User: What does it take for a nanobody to grip a patch where greasy side chains sit right beside acidic ones? Oily contacts alone would leave the acids unsatisfied, and polar contacts alone would waste the grease. The target is the Stage 0 sporulation protein A homolog from Desulfitibacter, a relative of the regulator that commits bacteria to forming spores. The target sequence, possibly a single domain, is: MTKILVIEDEINISFVLKTFLNEEGYEVVVAENGTKGLSLLQTQLLPDVILLDLKMPGMKGRVVAETIKANERLKRIPIVIISGSFSNSKDFPPKDAYNAYITKPFELLEVLEVIKKLTNHRKNIAI
The starting nanobody, numbered straight along its chain, is: QVQLQESGGGLVQAGGSLRLSCAASGNLSRYYYVGWYRQAPGKEREFVAAIVLSGKTNYADSVKGRFTISRDNAKNTVYLQMNSLKPEDTAVYYCASGLQSYWGQGTQVTVSS

Modelled complex:
């Protein structure tokens, strides 16, 4: 079962993403901030894809993305940025620190298609 | 585009009840998510309750146990039953679909003490 980590502080957004993606057949874990997201990645959670909000209280999403890509164990995990900001904002991580982005407000089918693209390639290689 | 119309607001005494309706002009079942939000004067719009197509619900902590969201796909309508109303529930209530892409006009709820 494909595993997704959602790092998002807005409870309504994380509820909808988890519920929708679970119904689509994904295993979804939610971290309500960047610190808890990184903690989950340290303990036992190796997701197939990370959905990451940039604007969160405390640790910024840019820092989370850069921290993940600097870690040899985690850097290959695809990161999808979810943001209300333009991609040329200083809050955006460098282009080599993420694999796709989705602008708020977003459609759930857009999220699903990005996840399929990023995870189906990995599954096909494993064959 | 879907058009959403809220109704059922009004003036009510503290401890009273109101039922809000969100009627859609299009087929509401095409939208996975419908939520209720509220905005008091001078404050940011805040989440109240949500229901997804499967019937699962979520509530803000401030309304848990007092408010119930429900969905009637045959009537193309989402409801918010509000019980044990408090003066701090006074706000304009909005329904939204498409993860906040489509909004209604709002309905005023005023709870007097």
How does it meet that patch?

Model: All of this is computed: no lab measurement exists, the structures are models, and each effect is called from how a structure prediction model scores the interface. In the starting model, the binder's Y32 packs among the target's V16, T19, F20, E23 and L108 and hydrogen-bonds to E23 and the backbone of F20. Binder Y33 contacts N12 and V16, S54 hydrogen-bonds to E23, N58 packs on F15, and L99 covers V16, F106 and L108.

User: Take S54D with N58G first. One adds a negative charge, the other removes a side chain. What happens?

Model: The variant scores below the baseline, so the starting design stays. S54 had a hydrogen bond to the target's E23, and N58 lay against F15; the model places neither replacement reliably. A likely reason is that D54 brings a negative charge towards an acid while G58 has no side chain to cover F15, though the pair can't be separated.

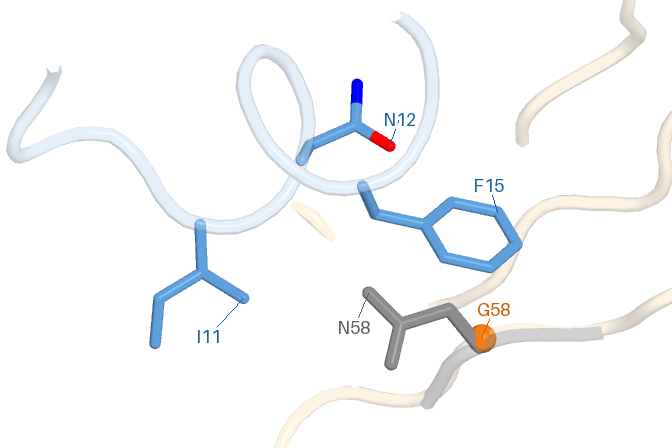
N58G modelled on the earlier pose, with the old side chain in gray, the new residue in orange and the target's I11, N12 and F15 in blue. Throughout, dashed lines are the polar contacts of just the one model drawn; the text goes by what most predictions agree on, which may be fewer bonds.

User: Now N58Q with L99V: a longer amide in CDR2 and a smaller aliphatic residue in CDR3.

Model: This one comes out far ahead in the prediction, and both substitutions enter the baseline. Q58 still packs on the target's F15, and V99 still covers V16, F106 and L108. Y33 even loses its hydrogen bond to N12. The listed contacts therefore don't explain the gain; they show only that a slimmer greasy residue can hold the same pocket.

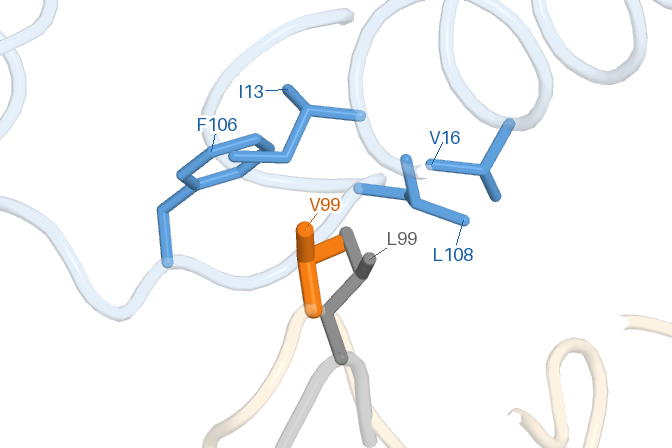
L99V beside the target's I13, V16, F106 and L108.

User: On that new baseline, what about Y33E plus S54G?

Model: It is predicted to be strongly damaging, and neither change is kept. E33 still touches the target's V16, as Y33 did, but G54 loses the hydrogen bond that S54 made to E23. Glycine has no side chain to replace that bond, and a charged residue is probably a poor match for V16. Which matters more is unresolved.

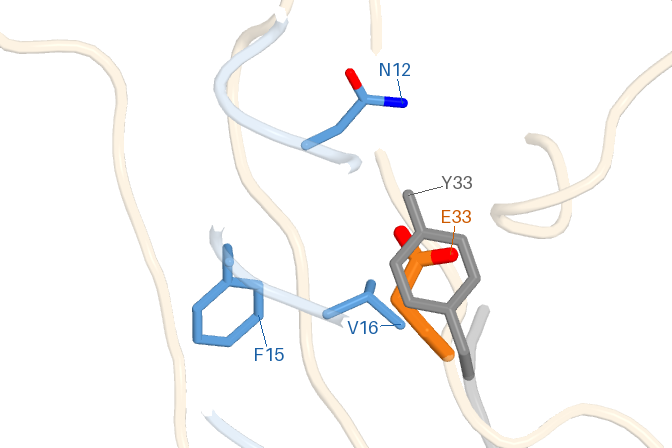
Y33E near the target's N12, F15 and V16.

User: Next is T57Y with S101R, which adds an aromatic ring in CDR2 and a positive charge in CDR3.

Model: The variant scores above the baseline by a plain margin, so Y57 and R101 are carried forward. Residue 57 only grazes the target's F15 before and after. The visible change is at 101, where serine's hydrogen bond to E107 gives way to a salt bridge, with added packing on P105 and E107. Opposite charges plausibly help here, although Y57 may contribute too.

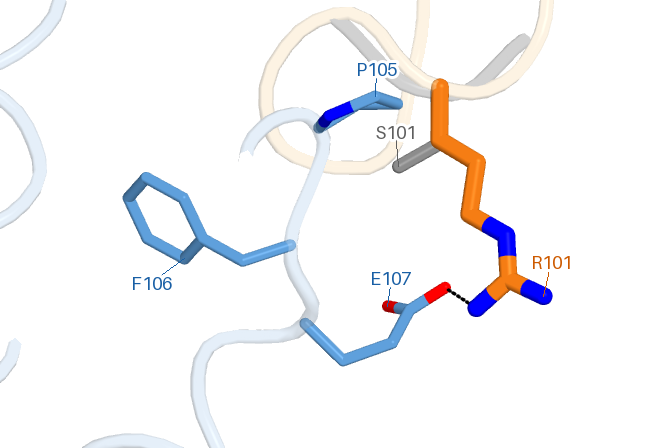
S101R facing the target's P105, F106 and E107.

User: Y33F and V99I look conservative: one hydroxyl removed, one carbon added. How do they fare together?

Model: Far behind the baseline, which is unchanged. F33 keeps the contact with the target's V16, and I99 keeps V16, F106 and L108. Nothing in those contacts accounts for so large a drop. It is a useful caution that matching contacts don't guarantee a matching score.

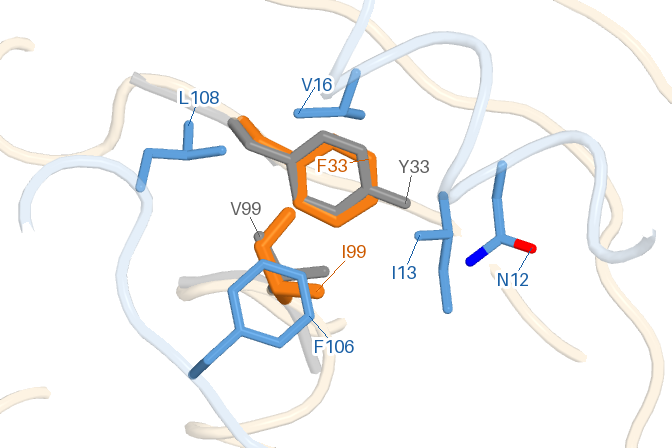
V99I and Y33F among the target's N12, I13, V16, F106 and L108.

User: Suppose S54R puts a positive charge near E23 while R101G takes one away near E107.

Model: That swap is expected to make a much weaker binder, so S54 and R101 remain. S54's hydrogen bond to the target's E23 and R101's salt bridge with E107 both lack a reliable counterpart in the new model. Glycine at 101 can offer neither charge nor side-chain packing, which may be part of the loss. R54 has a charge that ought to suit E23, yet it doesn't rescue the pair.

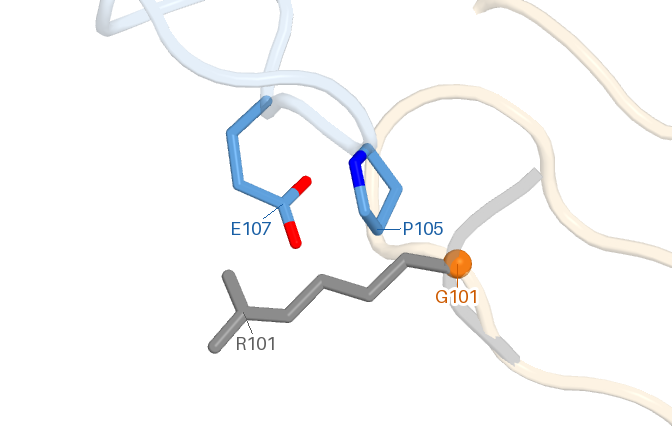
R101G modelled on the earlier pose, near the target's P105 and E107.

User: And Y33R with V99P?

Model: Another large loss in the prediction; the baseline holds. Y33 had packed on the target's V16, and V99 on V16, F106 and L108, but the model finds no dependable placement for either new residue. Arginine is charged and V16 is greasy, while proline restricts the backbone of the loop, so both changes are plausible culprits.

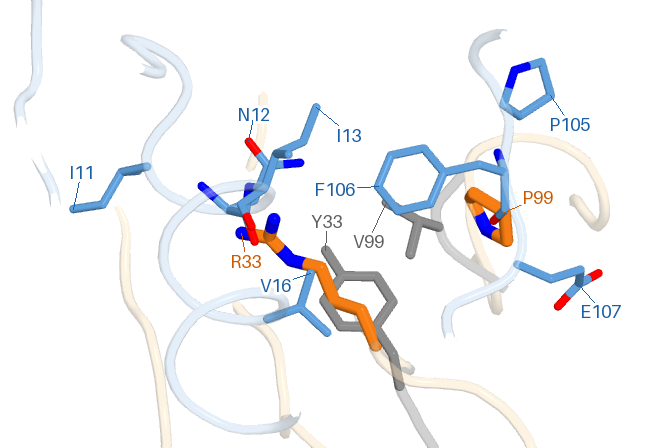
V99P and Y33R modelled on the earlier pose, around the target's I11, N12, I13, V16, P105, F106 and E107.

User: Consider Y57W and R101K, which preserve the aromatic character and the positive charge.

Model: The variant ranks below the baseline, and Y57 and R101 stay. W57 brushes the target's F15 much as Y57 did. K101 still packs on P105 and E107, but the salt bridge that R101 formed with E107 is no longer seen. Losing it may explain the drop, though the tryptophan could share the blame.

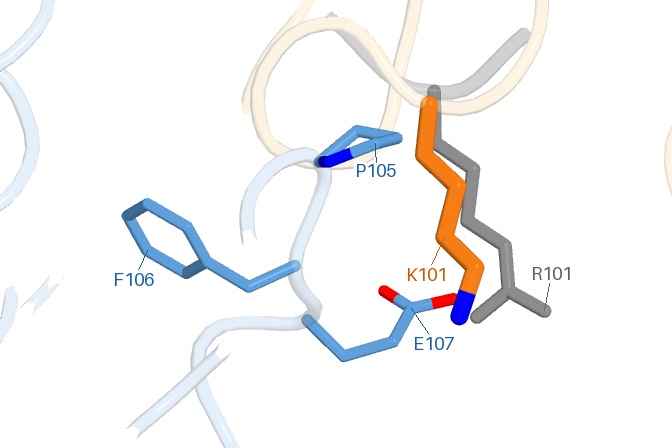
R101K near the target's P105, F106 and E107.

User: What if Y32T and K56Y are made together?

Model: Predicted to be highly damaging, so both are dropped. Y32 is the busiest residue in the baseline, packing on the target's V16, F20, E23 and L108 and hydrogen-bonding to E23 and the F20 backbone. K56 packs on F15 and T19. Neither replacement is placed with confidence. Threonine is too small to cover everything a tyrosine covers, a likely contributor, but Y56 is untested alone.

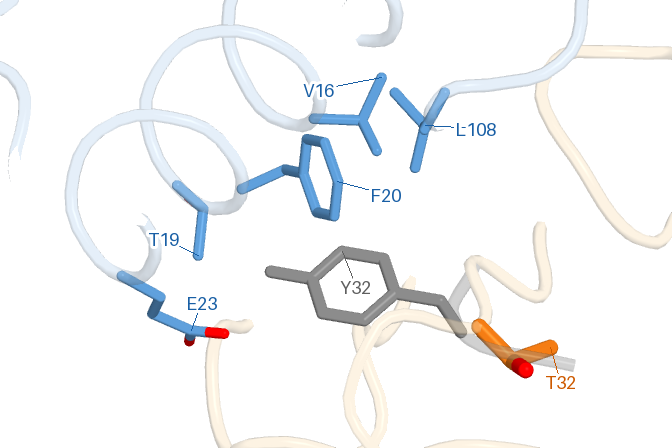
Y32T modelled on the earlier pose, beside the target's V16, T19, F20, E23 and L108.

User: Then K56I with V99L, which makes 56 greasy and returns 99 to its original leucine.

Model: It falls far short of the baseline, leaving K56 and V99 in place. The old contacts were K56 on the target's F15 and T19, and V99 on V16, F106 and L108; the model no longer settles on a pose for either position. Isoleucine gives up lysine's charge and leucine is bulkier than valine, but the result doesn't say which change hurts.

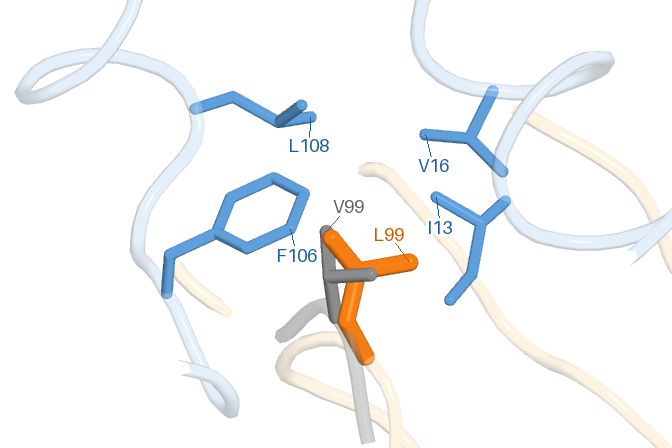
V99L beside the target's I13, V16, F106 and L108.

User: How about K56T and Y57L, side by side in CDR2?

Model: Far behind again, with no change to the baseline. T56 still packs on the target's F15 and T19, and L57 still just grazes F15. Elsewhere, Q100 gains a hydrogen bond to E10 while F47 loses its packing on I11. That mixed exchange doesn't clearly explain such a large penalty.

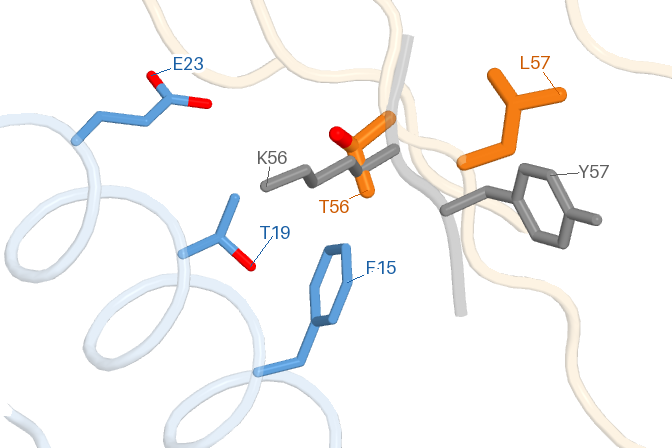
K56T and Y57L near the target's F15, T19 and E23.

User: Now a triple: Y33Q, A50G and R101S.

Model: This variant scores below the baseline, so all three substitutions are set aside. Q33 keeps its contact with the target's V16. G50 merely grazes F15, where A50 had packed, and S101 has a hydrogen bond to E107 in place of arginine's salt bridge. V99 also loses V16. Smaller side chains at 50 and 101 probably thin the interface, but the three effects are tangled.

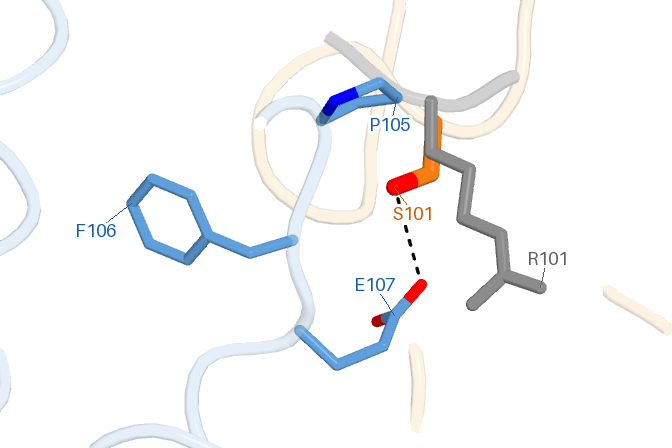
R101S facing the target's P105, F106 and E107.

User: K56G and Q100L: one side chain removed, one polar group made greasy?

Model: The prediction puts it behind the baseline, and neither is adopted. K56 had packed on the target's F15 and T19; G56 only skims F15. Residue 100 makes slight contact either way, with L100 near N12 and P105 but no longer I13. The missing side chain at 56 is the clearer loss, though not a proven cause.

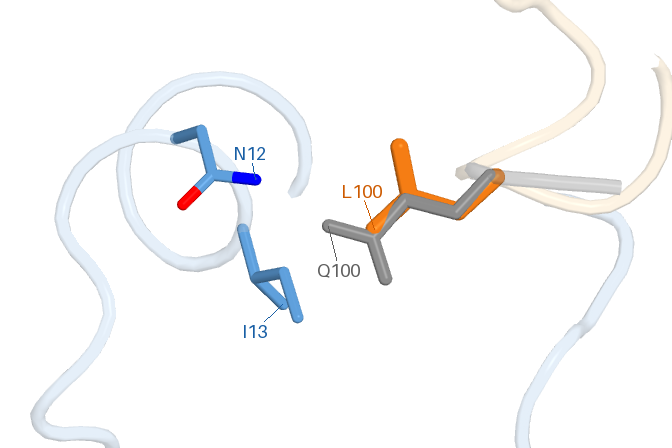
Q100L near the target's N12 and I13.

User: Try Q58I with R101M, both exchanging polar groups for greasy ones.

Model: The pair is expected to bind much more weakly, so Q58 and R101 stay. Q58 had packed on the target's I11 and F15, and R101 held P105 and E107 with a salt bridge to E107. Neither new side chain gets a trustworthy pose. M101 can't form that salt bridge, a possible factor, but I58 changes at the same time.

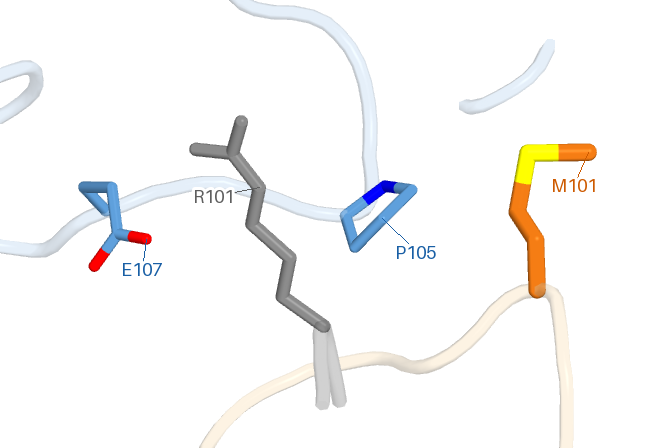
R101M modelled on the earlier pose, near the target's P105 and E107.

User: Does Y33W with Y102V do any better or worse?

Model: Much worse in the prediction, and the baseline stands. W33 keeps the target's V16 and adds L108, yet V99 loses V16, F106 and L108. Y102's hydrogen bond to E107 also disappears, since valine's side chain cannot make one. The larger ring may crowd out V99, but that is only an inference.

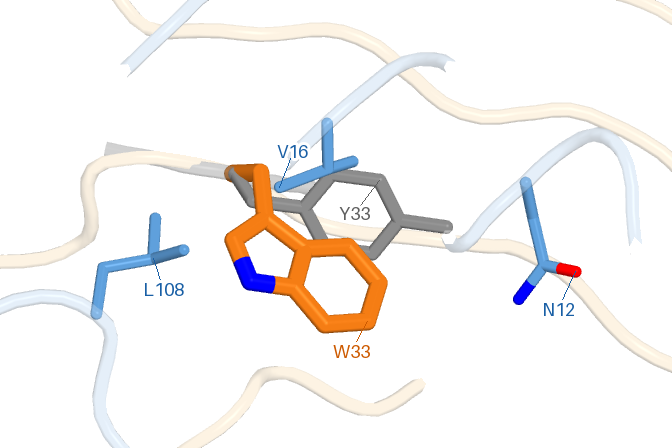
Y33W beside the target's N12, V16 and L108.

User: Last, Q58N, Q100E and R101I together. That restores the original residue at 58, adds an acid at 100 and removes the charge at 101.

Model: The variant comes out ahead by a plain margin, and all three become part of the baseline. N58 keeps the target's F15 but gives up I11. E100 gains a hydrogen bond to N12. I101 loses the salt bridge with E107 but packs on P105, F106 and E107. Greasy packing may compensate for the lost charge pair, though no single substitution can claim the gain.

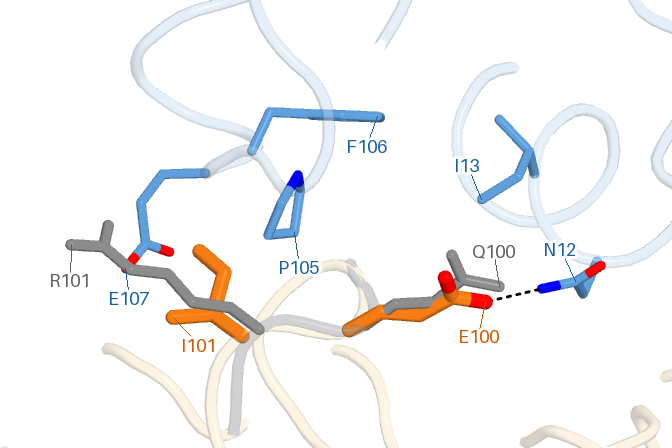
R101I and Q100E near the target's N12, I13, P105, F106 and E107.

User: So which design ends up on top, and what should a reader take from it?

Model: That last variant is the overall best, predicted to be far ahead of the start. It differs from it by T57Y, L99V, Q100E and S101I, and its sequence is: QVQLQESGGGLVQAGGSLRLSCAASGNLSRYYYVGWYRQAPGKEREFVAAIVLSGKYNYADSVKGRFTISRDNAKNTVYLQMNSLKPEDTAVYYCASGVEIYWGQGTQVTVSS

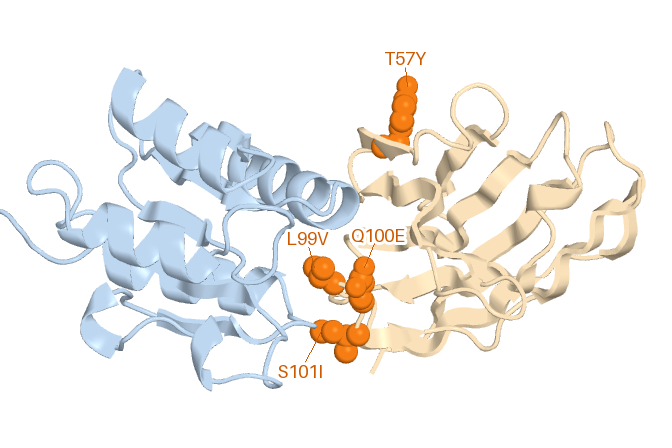
The whole final complex, with the target in pale blue, the binder in pale orange and the side chains that differ from the start as orange spheres.

User: What does this target want from a binder?

Model: The predictions favor a greasy core with polar contacts around it. At 99, valine covers the target's V16, F106 and L108; isoleucine, leucine and proline all appear in losing combinations. Y32 joins that core while hydrogen-bonding to E23 and F20's backbone, and its one replacement, threonine, fares badly alongside K56Y. Y33 is best left alone: five different replacements sit in losing variants, even those that keep V16.

Around F15, the predictions favor keeping A50 and K56, with an amide, N or Q, at 58. Tyrosine at 57 belongs to a winning pair, but its faint contact leaves its role unclear. Near the acids, S54 keeps a hydrogen bond to E23 and Y102 one to E107, and every variant that changes either loses.

Position 101 has two apparent solutions: arginine pairing with E107, or isoleucine packing on P105, F106 and E107. The second appears only alongside N58 and E100, so it may depend on them. E100 itself offers a hydrogen bond to N12. What to avoid is glycine at contact positions, a charge at 33, and the assumption that a similar residue making similar contacts will score the same. Since every variant combines changes, these are leads for single-substitution tests, not settled rules.